# Designing a nanobody against a bacterial DUF433 protein

The target is a bacterial DUF433 domain-containing protein, possibly one domain of a longer chain. Its binding site spans helices and neighbouring loops.

Target sequence: MSPKIQRHFIQKTPGVCGGNARIRDTRIPVWTLVSFRQQGASEEELLRNYPVLTPEDLKIAWSYYEEHAQEIDRVIADDT

Starting nanobody: QVQLVESGGGLVQAGGSLRLSCAVSGRTSLLFAAGWFRQAPGKEREFVAGIILIKGSTYVADSAKGRFTISRDNAKNSVYLQMDSLKPEDTALYYCAATYNGDLYGDWSESDMQYWGQGTQVTVSS

The predicted pose of the binder on its target:
């Protein structure tokens, strides 16, 4: 078993999404997905509105939030 | 599947005020942002003001800072642009725009907007 390429990942890139954690090369921040979920959006609704995403992308986003809750909560609360 | 309808444009004297409204309909619950752009004759369309709908943060272009205020009314699914201290150079066709895109931390670009209204004319006479 040899996982040579990780197809679902989170990255931060200066100048993209404000440098916030995002899904792969997309312009979709983890904080946005978390915020919508907290406001009651279902995974089906998220996937319909962000068709570039897969269910695996959402799982990776939720796992990132579990491990980085303070970071993501701070971004959600930031008014800048 | 989002529709935007602007209203509130018209003719106003320099120094006056107008309030533009943008009625947003269709699937509105997951919109990330909405904003106002304007296009004067012979110029490219430019950003005026925007609001990140899911958190309430607002942004105003330097040319309008201190004079224009963007706001929203979630119960009416509407976004507003209050324009005060109007100048002849504010004369333009004003467009409401909205997007699901989450990358609006730098420049607010028209290419980031997915839905557009037809525009409402604002004419400021001297």

The target offers an aromatic patch around W31 and F36, a more polar stretch from E45 to Y50, and loops containing C17, R27 and D79. Numbering is sequential along each chain, rather than by an antibody scheme.

All structures and outcomes here are computed predictions, untested by experiment. Each candidate mutates the template, meaning the best binder so far, and is compared with it.

## 1. D112->N

Binder D112, in CDR3, has no lasting contact with the target. Does removing its charge matter?

Result: The mutation is expected to make little difference, and the template stays. N112 also makes no steady contact, which probably explains the indifference.

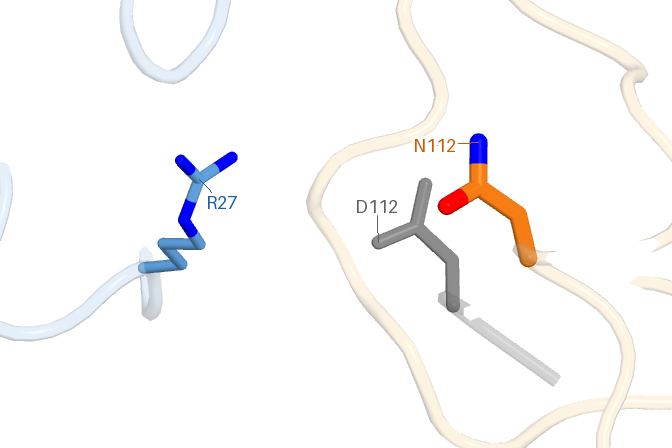
D112->N with target R27, showing the old side chain in gray, the new in orange and the target in blue. In every panel, a dashed line is a polar contact in that particular model; the text goes by what most predictions agree on, which may be fewer bonds.

## 2. I54->E

Binder I54, in CDR2, rests against target W31, T32 and F36. What happens with glutamate there?

Result: This is expected to hurt and is dropped. No reliable binding pose emerges, plausibly because burying a charge against aromatic rings is costly.

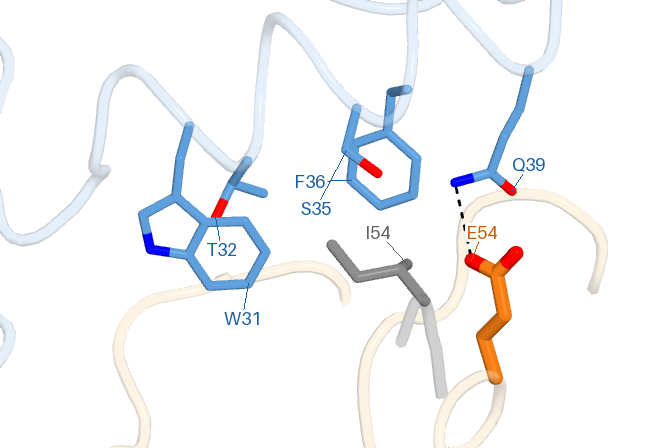
I54->E with target W31, T32 and F36.

## 3. Y100->K

Binder Y100, in CDR3, lies against target N49 and Y50, and its backbone hydrogen-bonds to Y50. How does lysine compare?

Result: Lysine is expected to help, and this candidate becomes the template. K100 keeps the N49 contact and the backbone bond but stops packing against Y50. A flexible, polar side chain may suit this spot.

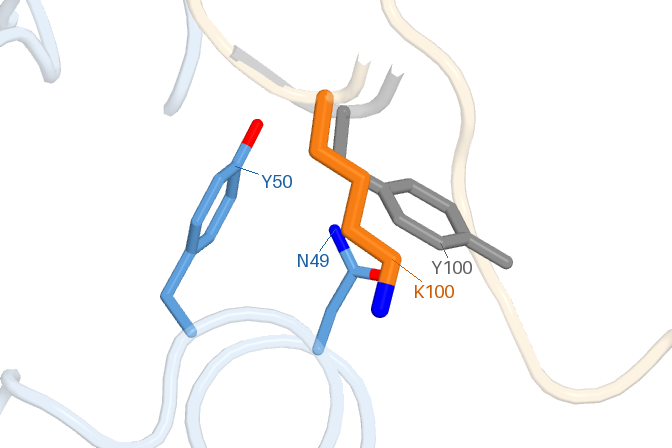
Y100->K with target N49 and Y50.

## 4. Y59->Q

Binder Y59, in CDR2, hydrogen-bonds to the backbone of target T80. What does glutamine do in its place?

Result: It is expected to hurt, so tyrosine stays. Q59 finds no steady partner, perhaps for lack of reach. Binder D103 also loses its hydrogen bond to target C17 and its salt bridge with target R27.

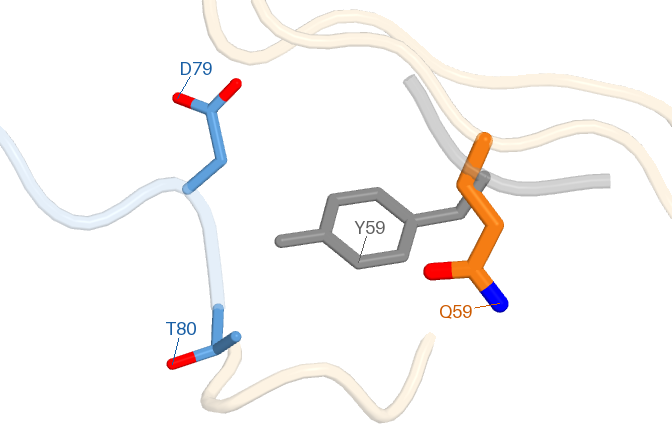
Y59->Q with target D79 and T80.

## 5. Y105->I

In the template, CDR3 residue Y105 touches target G18. What if isoleucine replaces it?

Result: No clear change is expected, and the template stands. I105 has no steady contact, while binder L30 gains contact with target E45 and binder K100 hydrogen-bonds to target N49. These shifts may cancel.

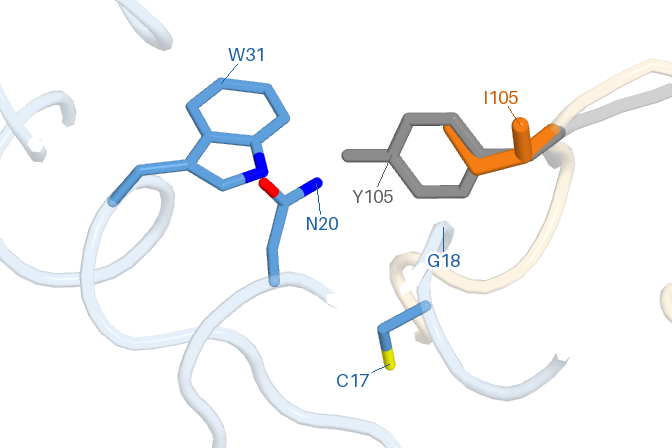
Y105->I with target C17, G18 and W31.

## 6. Y105->T

How does the smaller, polar threonine fare at that same contact with target G18?

Result: Threonine is expected to hurt and is set aside. T105 hydrogen-bonds to the G18 backbone, the previous candidate's gains recur, and binder L30 also reaches target L46. These contacts do not explain the decline.

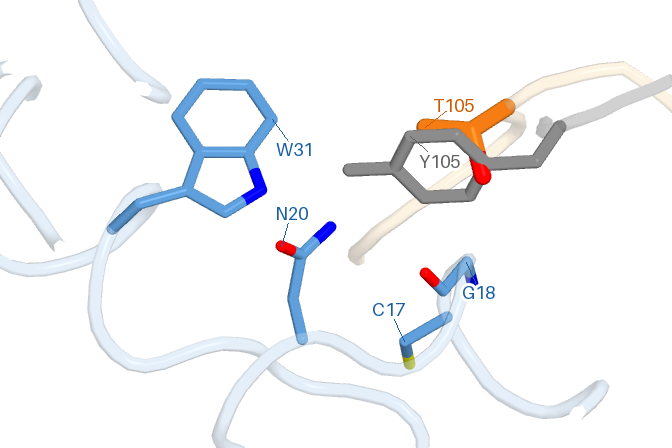
Y105->T with target C17, G18 and W31.

## 7. L30->Q

Binder L30, in CDR1, nestles against target F36 and N49, with a backbone hydrogen bond to N49. What follows from making it glutamine?

Result: The mutation is expected to hurt badly, and leucine stays. The binder cannot be placed confidently, suggesting that a polar amide is a poor partner for F36.

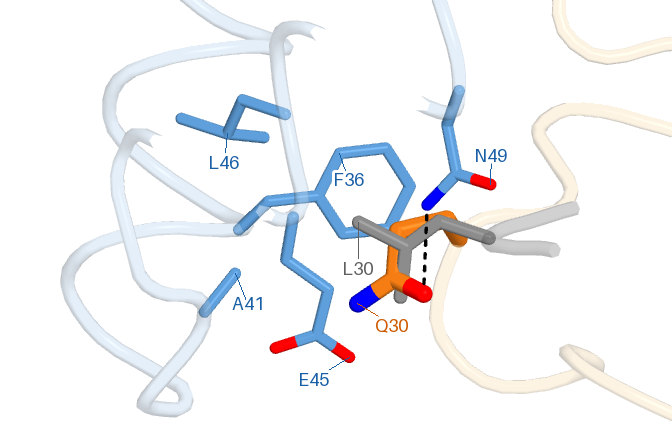
L30->Q with target F36, E45 and N49.

## 8. I54->R

Binder I54 covers target W31, T32 and F36, and its backbone now bonds to target Q39. What about a positive charge here?

Result: Arginine is expected to hurt greatly and is discarded. No dependable pose remains. Its charge and length probably both disrupt the fit.

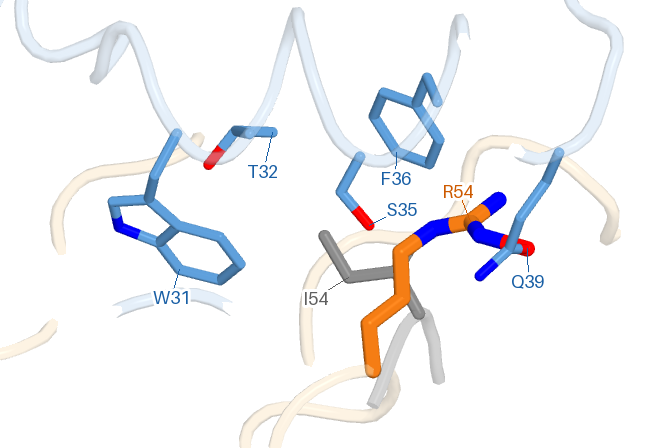
I54->R with target W31, F36 and Q39.

## 9. F32->T + Y105->Q

Binder F32, in CDR1, meets target W31 and T32, while binder Y105 touches target G18. What if both rings become polar side chains?

Result: Together they are expected to hurt severely, and neither is kept. The pose becomes uncertain. Lost aromatic packing against W31 is a plausible cause, but the two effects cannot be separated.

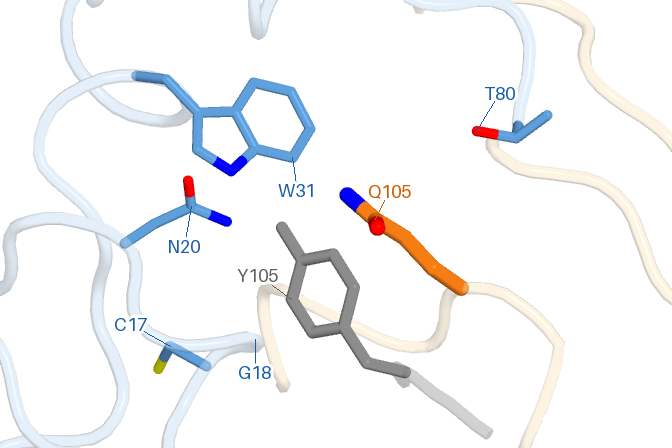
Y105->Q, laid onto the template's pose, with target C17, G18 and W31.

## 10. L30->P

Binder L30 contacts target F36 and N49. How does proline, also nonpolar, serve there?

Result: It is expected to hurt badly and is dropped, with no convincing pose. Proline may lack leucine's reach or distort the backbone that bonds to N49.

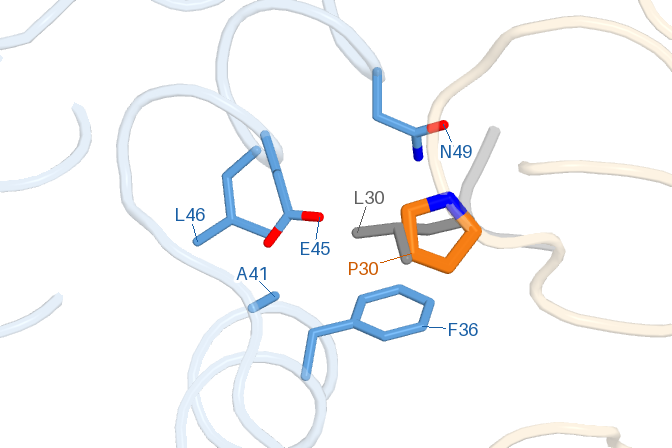
L30->P, laid onto the template's pose, with target F36 and N49.

## 11. Y59->K

Binder Y59 bonds to the backbone of target T80. How does lysine, another hydrogen-bond donor, compare?

Result: The swap is expected to hurt, leaving the template unchanged. K59 has no stable contact. Packing shifts elsewhere, and backbone bonds from binder L30 to target N49 and binder G102 to target R27 disappear. Tyrosine's rigid ring may position its donor better.

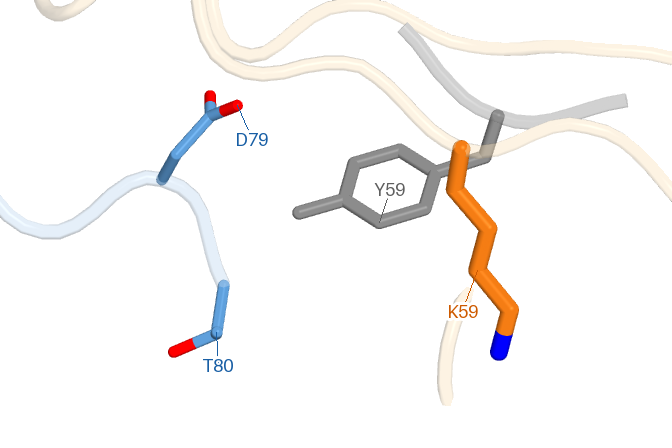
Y59->K with target D79 and T80.

## 12. G102->R

Binder G102, in CDR3, shares a backbone-to-backbone hydrogen bond with target R27. What does adding an arginine side chain do?

Result: This is expected to hurt greatly, so glycine stays. No trustworthy pose is found. Arginine may be too large here, or be repelled by target R27.

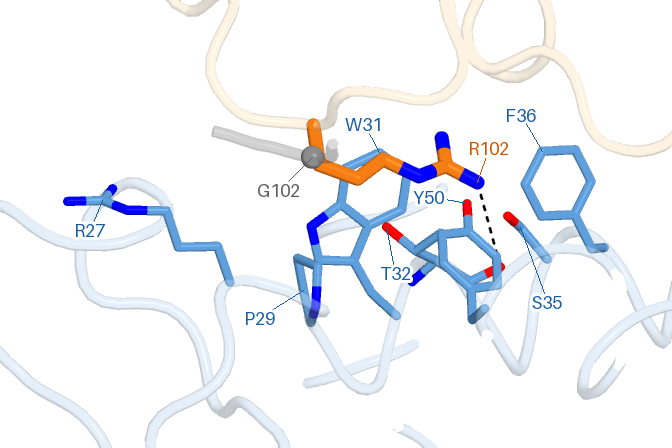
G102->R with target R27, P29, T32 and Y50.

## 13. K55->G + K100->T

Binder K55, in CDR2, lies along target W31 and I76 and bonds to the backbones of V75 and D78. Binder K100 contacts target N49 and Y50. What happens when both lysines are replaced?

Result: The pair is expected to hurt severely and is discarded. The binder's placement is unresolved. Glycine cannot supply K55's side-chain contacts, though either mutation could be responsible.

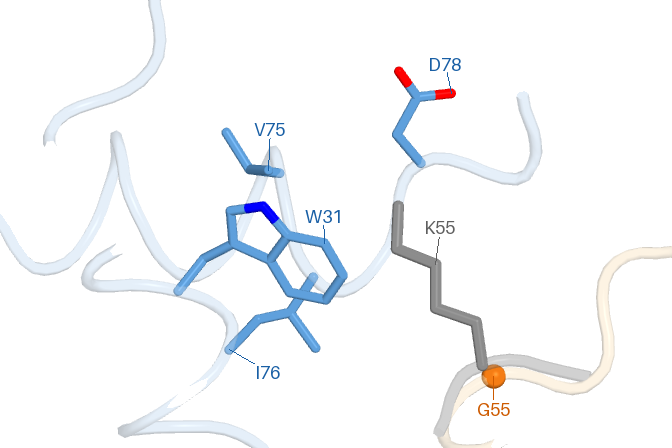
K55->G, laid onto the template's pose, with target W31, V75, I76 and D78.

## 14. I54->E

Binder I54 still sits on target W31, T32 and F36. How does glutamate fare now that the template carries K100?

Result: Here it is expected to hurt badly, and isoleucine stays. Again there is no reliable pose, consistent with this patch disfavoring charge at position 54.

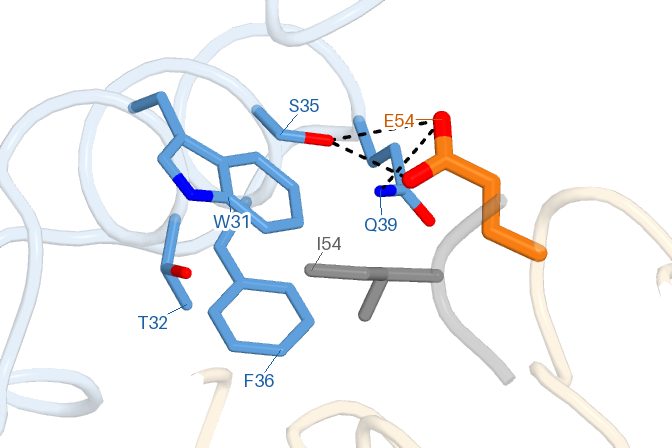
I54->E with target W31, T32 and F36.

## 15. K100->F

Binder K100 touches target N49 and bonds through its backbone to target Y50. What if a ring returns, as phenylalanine?

Result: Phenylalanine is expected to hurt greatly and is not kept. The pose is uncertain. Since tyrosine and lysine both support a pose, a polar tip may matter, although the contacts do not establish why.

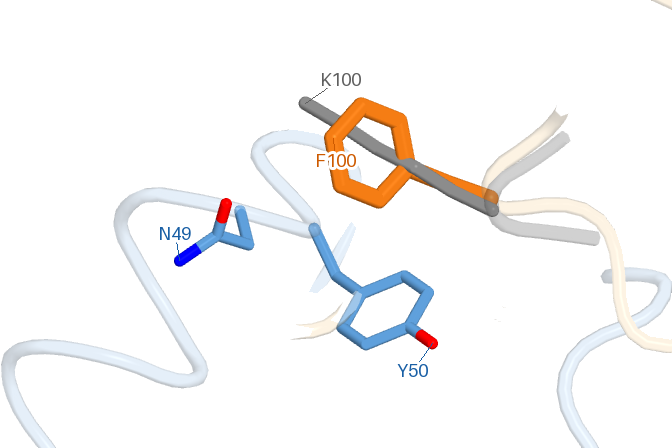
K100->F with target N49 and Y50.

## 16. T28->S

Binder T28, in CDR1, only grazes target R48 and N49. Does removing a methyl group matter?

Result: Serine is expected to help and enters the template. S28 settles against target N49, which gains hydrogen bonds from binder K100 and the backbone of binder S29, though some packing by binder F32 and K100 is lost. The smaller residue may let the loop sit closer.

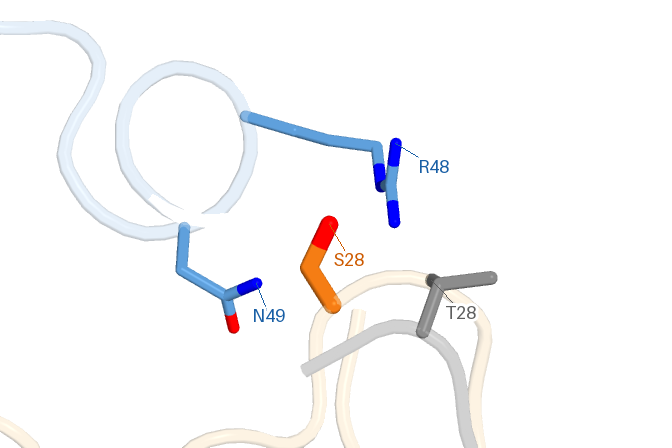
T28->S with target R48 and N49.

## 17. I54->P + G102->P

Binder I54 covers target W31, T32 and F36, and binder G102 bonds to the backbone of target R27. What do two prolines do?

Result: The pair is expected to help, and both carry forward. P54 keeps the W31 and F36 contacts, with backbone bonds to target S35 and Q39. P102 gives up the R27 bond and fits against target I28, P29, T32 and Y50. Binder S28 and S29 lose their contacts with target N49. Added nonpolar packing and stiffer loops may outweigh the losses, but neither proline can be credited alone.

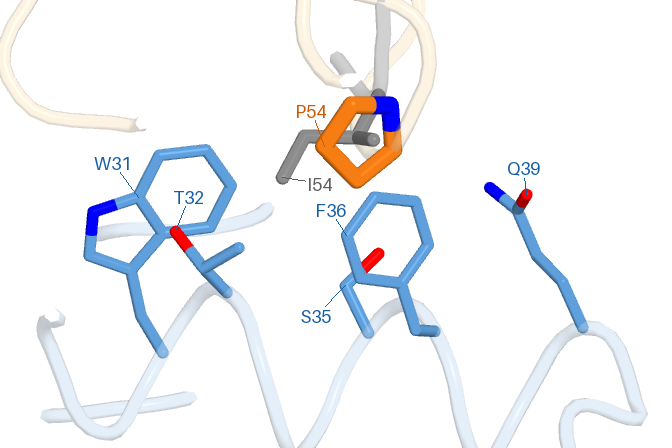
I54->P with target W31, S35, F36 and Q39.

## 18. G56->T + L104->F

Neither binder G56, in CDR2, nor L104, in CDR3, steadily touches the target. What comes of enlarging both?

Result: This is expected to help and gives the new template. Neither new residue makes steady contact. Binder R27 gains packing and a backbone bond with target R48, despite their like charges, while binder L30 and P54 lose some contacts. Altered loop shape may contribute, but the contacts give no clear explanation.

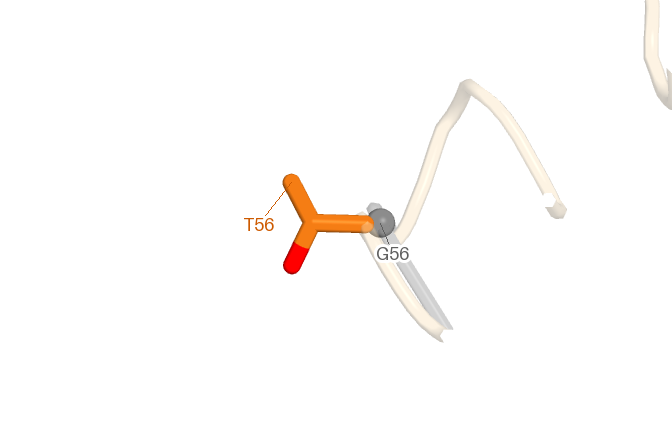
G56->T, with no target residue close enough to draw.

## 19. F32->T + K55->L

Binder F32 meets target W31 and T32. Binder K55 now lies against target W31 and V75, bonding to the V75 backbone. How do threonine and leucine compare?

Result: They are expected to hurt severely and are dropped. No credible pose emerges. Losing both a ring and a hydrogen-bond donor near W31 is a likely cause, though their shares are unknown.

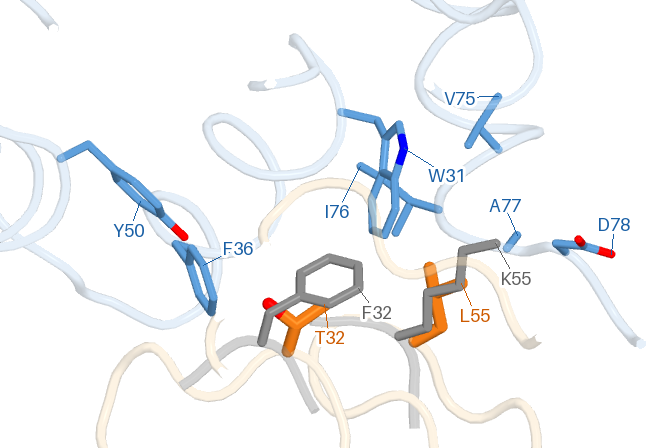
F32->T + K55->L with target W31, F36 and V75.

## The final design

The best design is candidate 18, carrying T28->S + I54->P + G56->T + Y100->K + G102->P + L104->F. Together these mutations are expected to help greatly relative to the start, and the interface is predicted with confidence.

Final sequence: QVQLVESGGGLVQAGGSLRLSCAVSGRSSLLFAAGWFRQAPGKEREFVAGIILPKTSTYVADSAKGRFTISRDNAKNSVYLQMDSLKPEDTALYYCAATKNPDFYGDWSESDMQYWGQGTQVTVSS

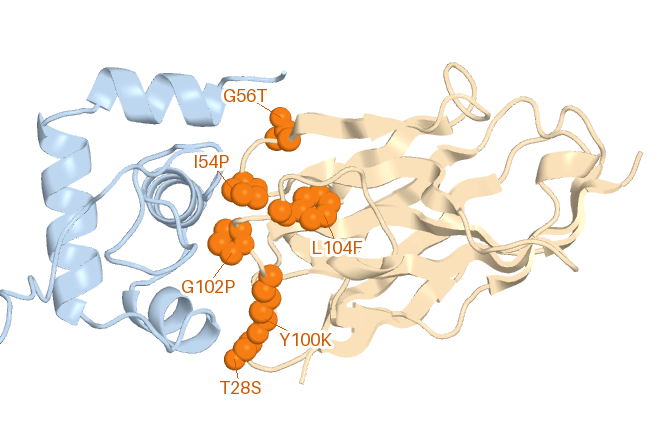
The final complex, with the target pale blue, the binder pale orange and side chains that differ from the start as orange spheres.

## What this target wants from a binder

The predictions favor nonpolar cover for target W31 and F36, supplied by binder L30, F32 and P54, with compact P102 against target I28, P29, T32 and Y50. Around this core they favor polar partners: binder K55 bonding to the target V75 backbone, binder D103 pairing with target R27, and the CDR1 backbone bonding to target R48 and N49. In the binder, serine is preferred at 28, lysine at 100, and tyrosine over glutamine or lysine at 59.

They disfavor charge at binder position 54, glutamine or proline at 30, phenylalanine at 100, arginine at 102 and threonine at 105. Replacing binder F32 or K55 also looks risky, although that evidence comes only from paired mutations.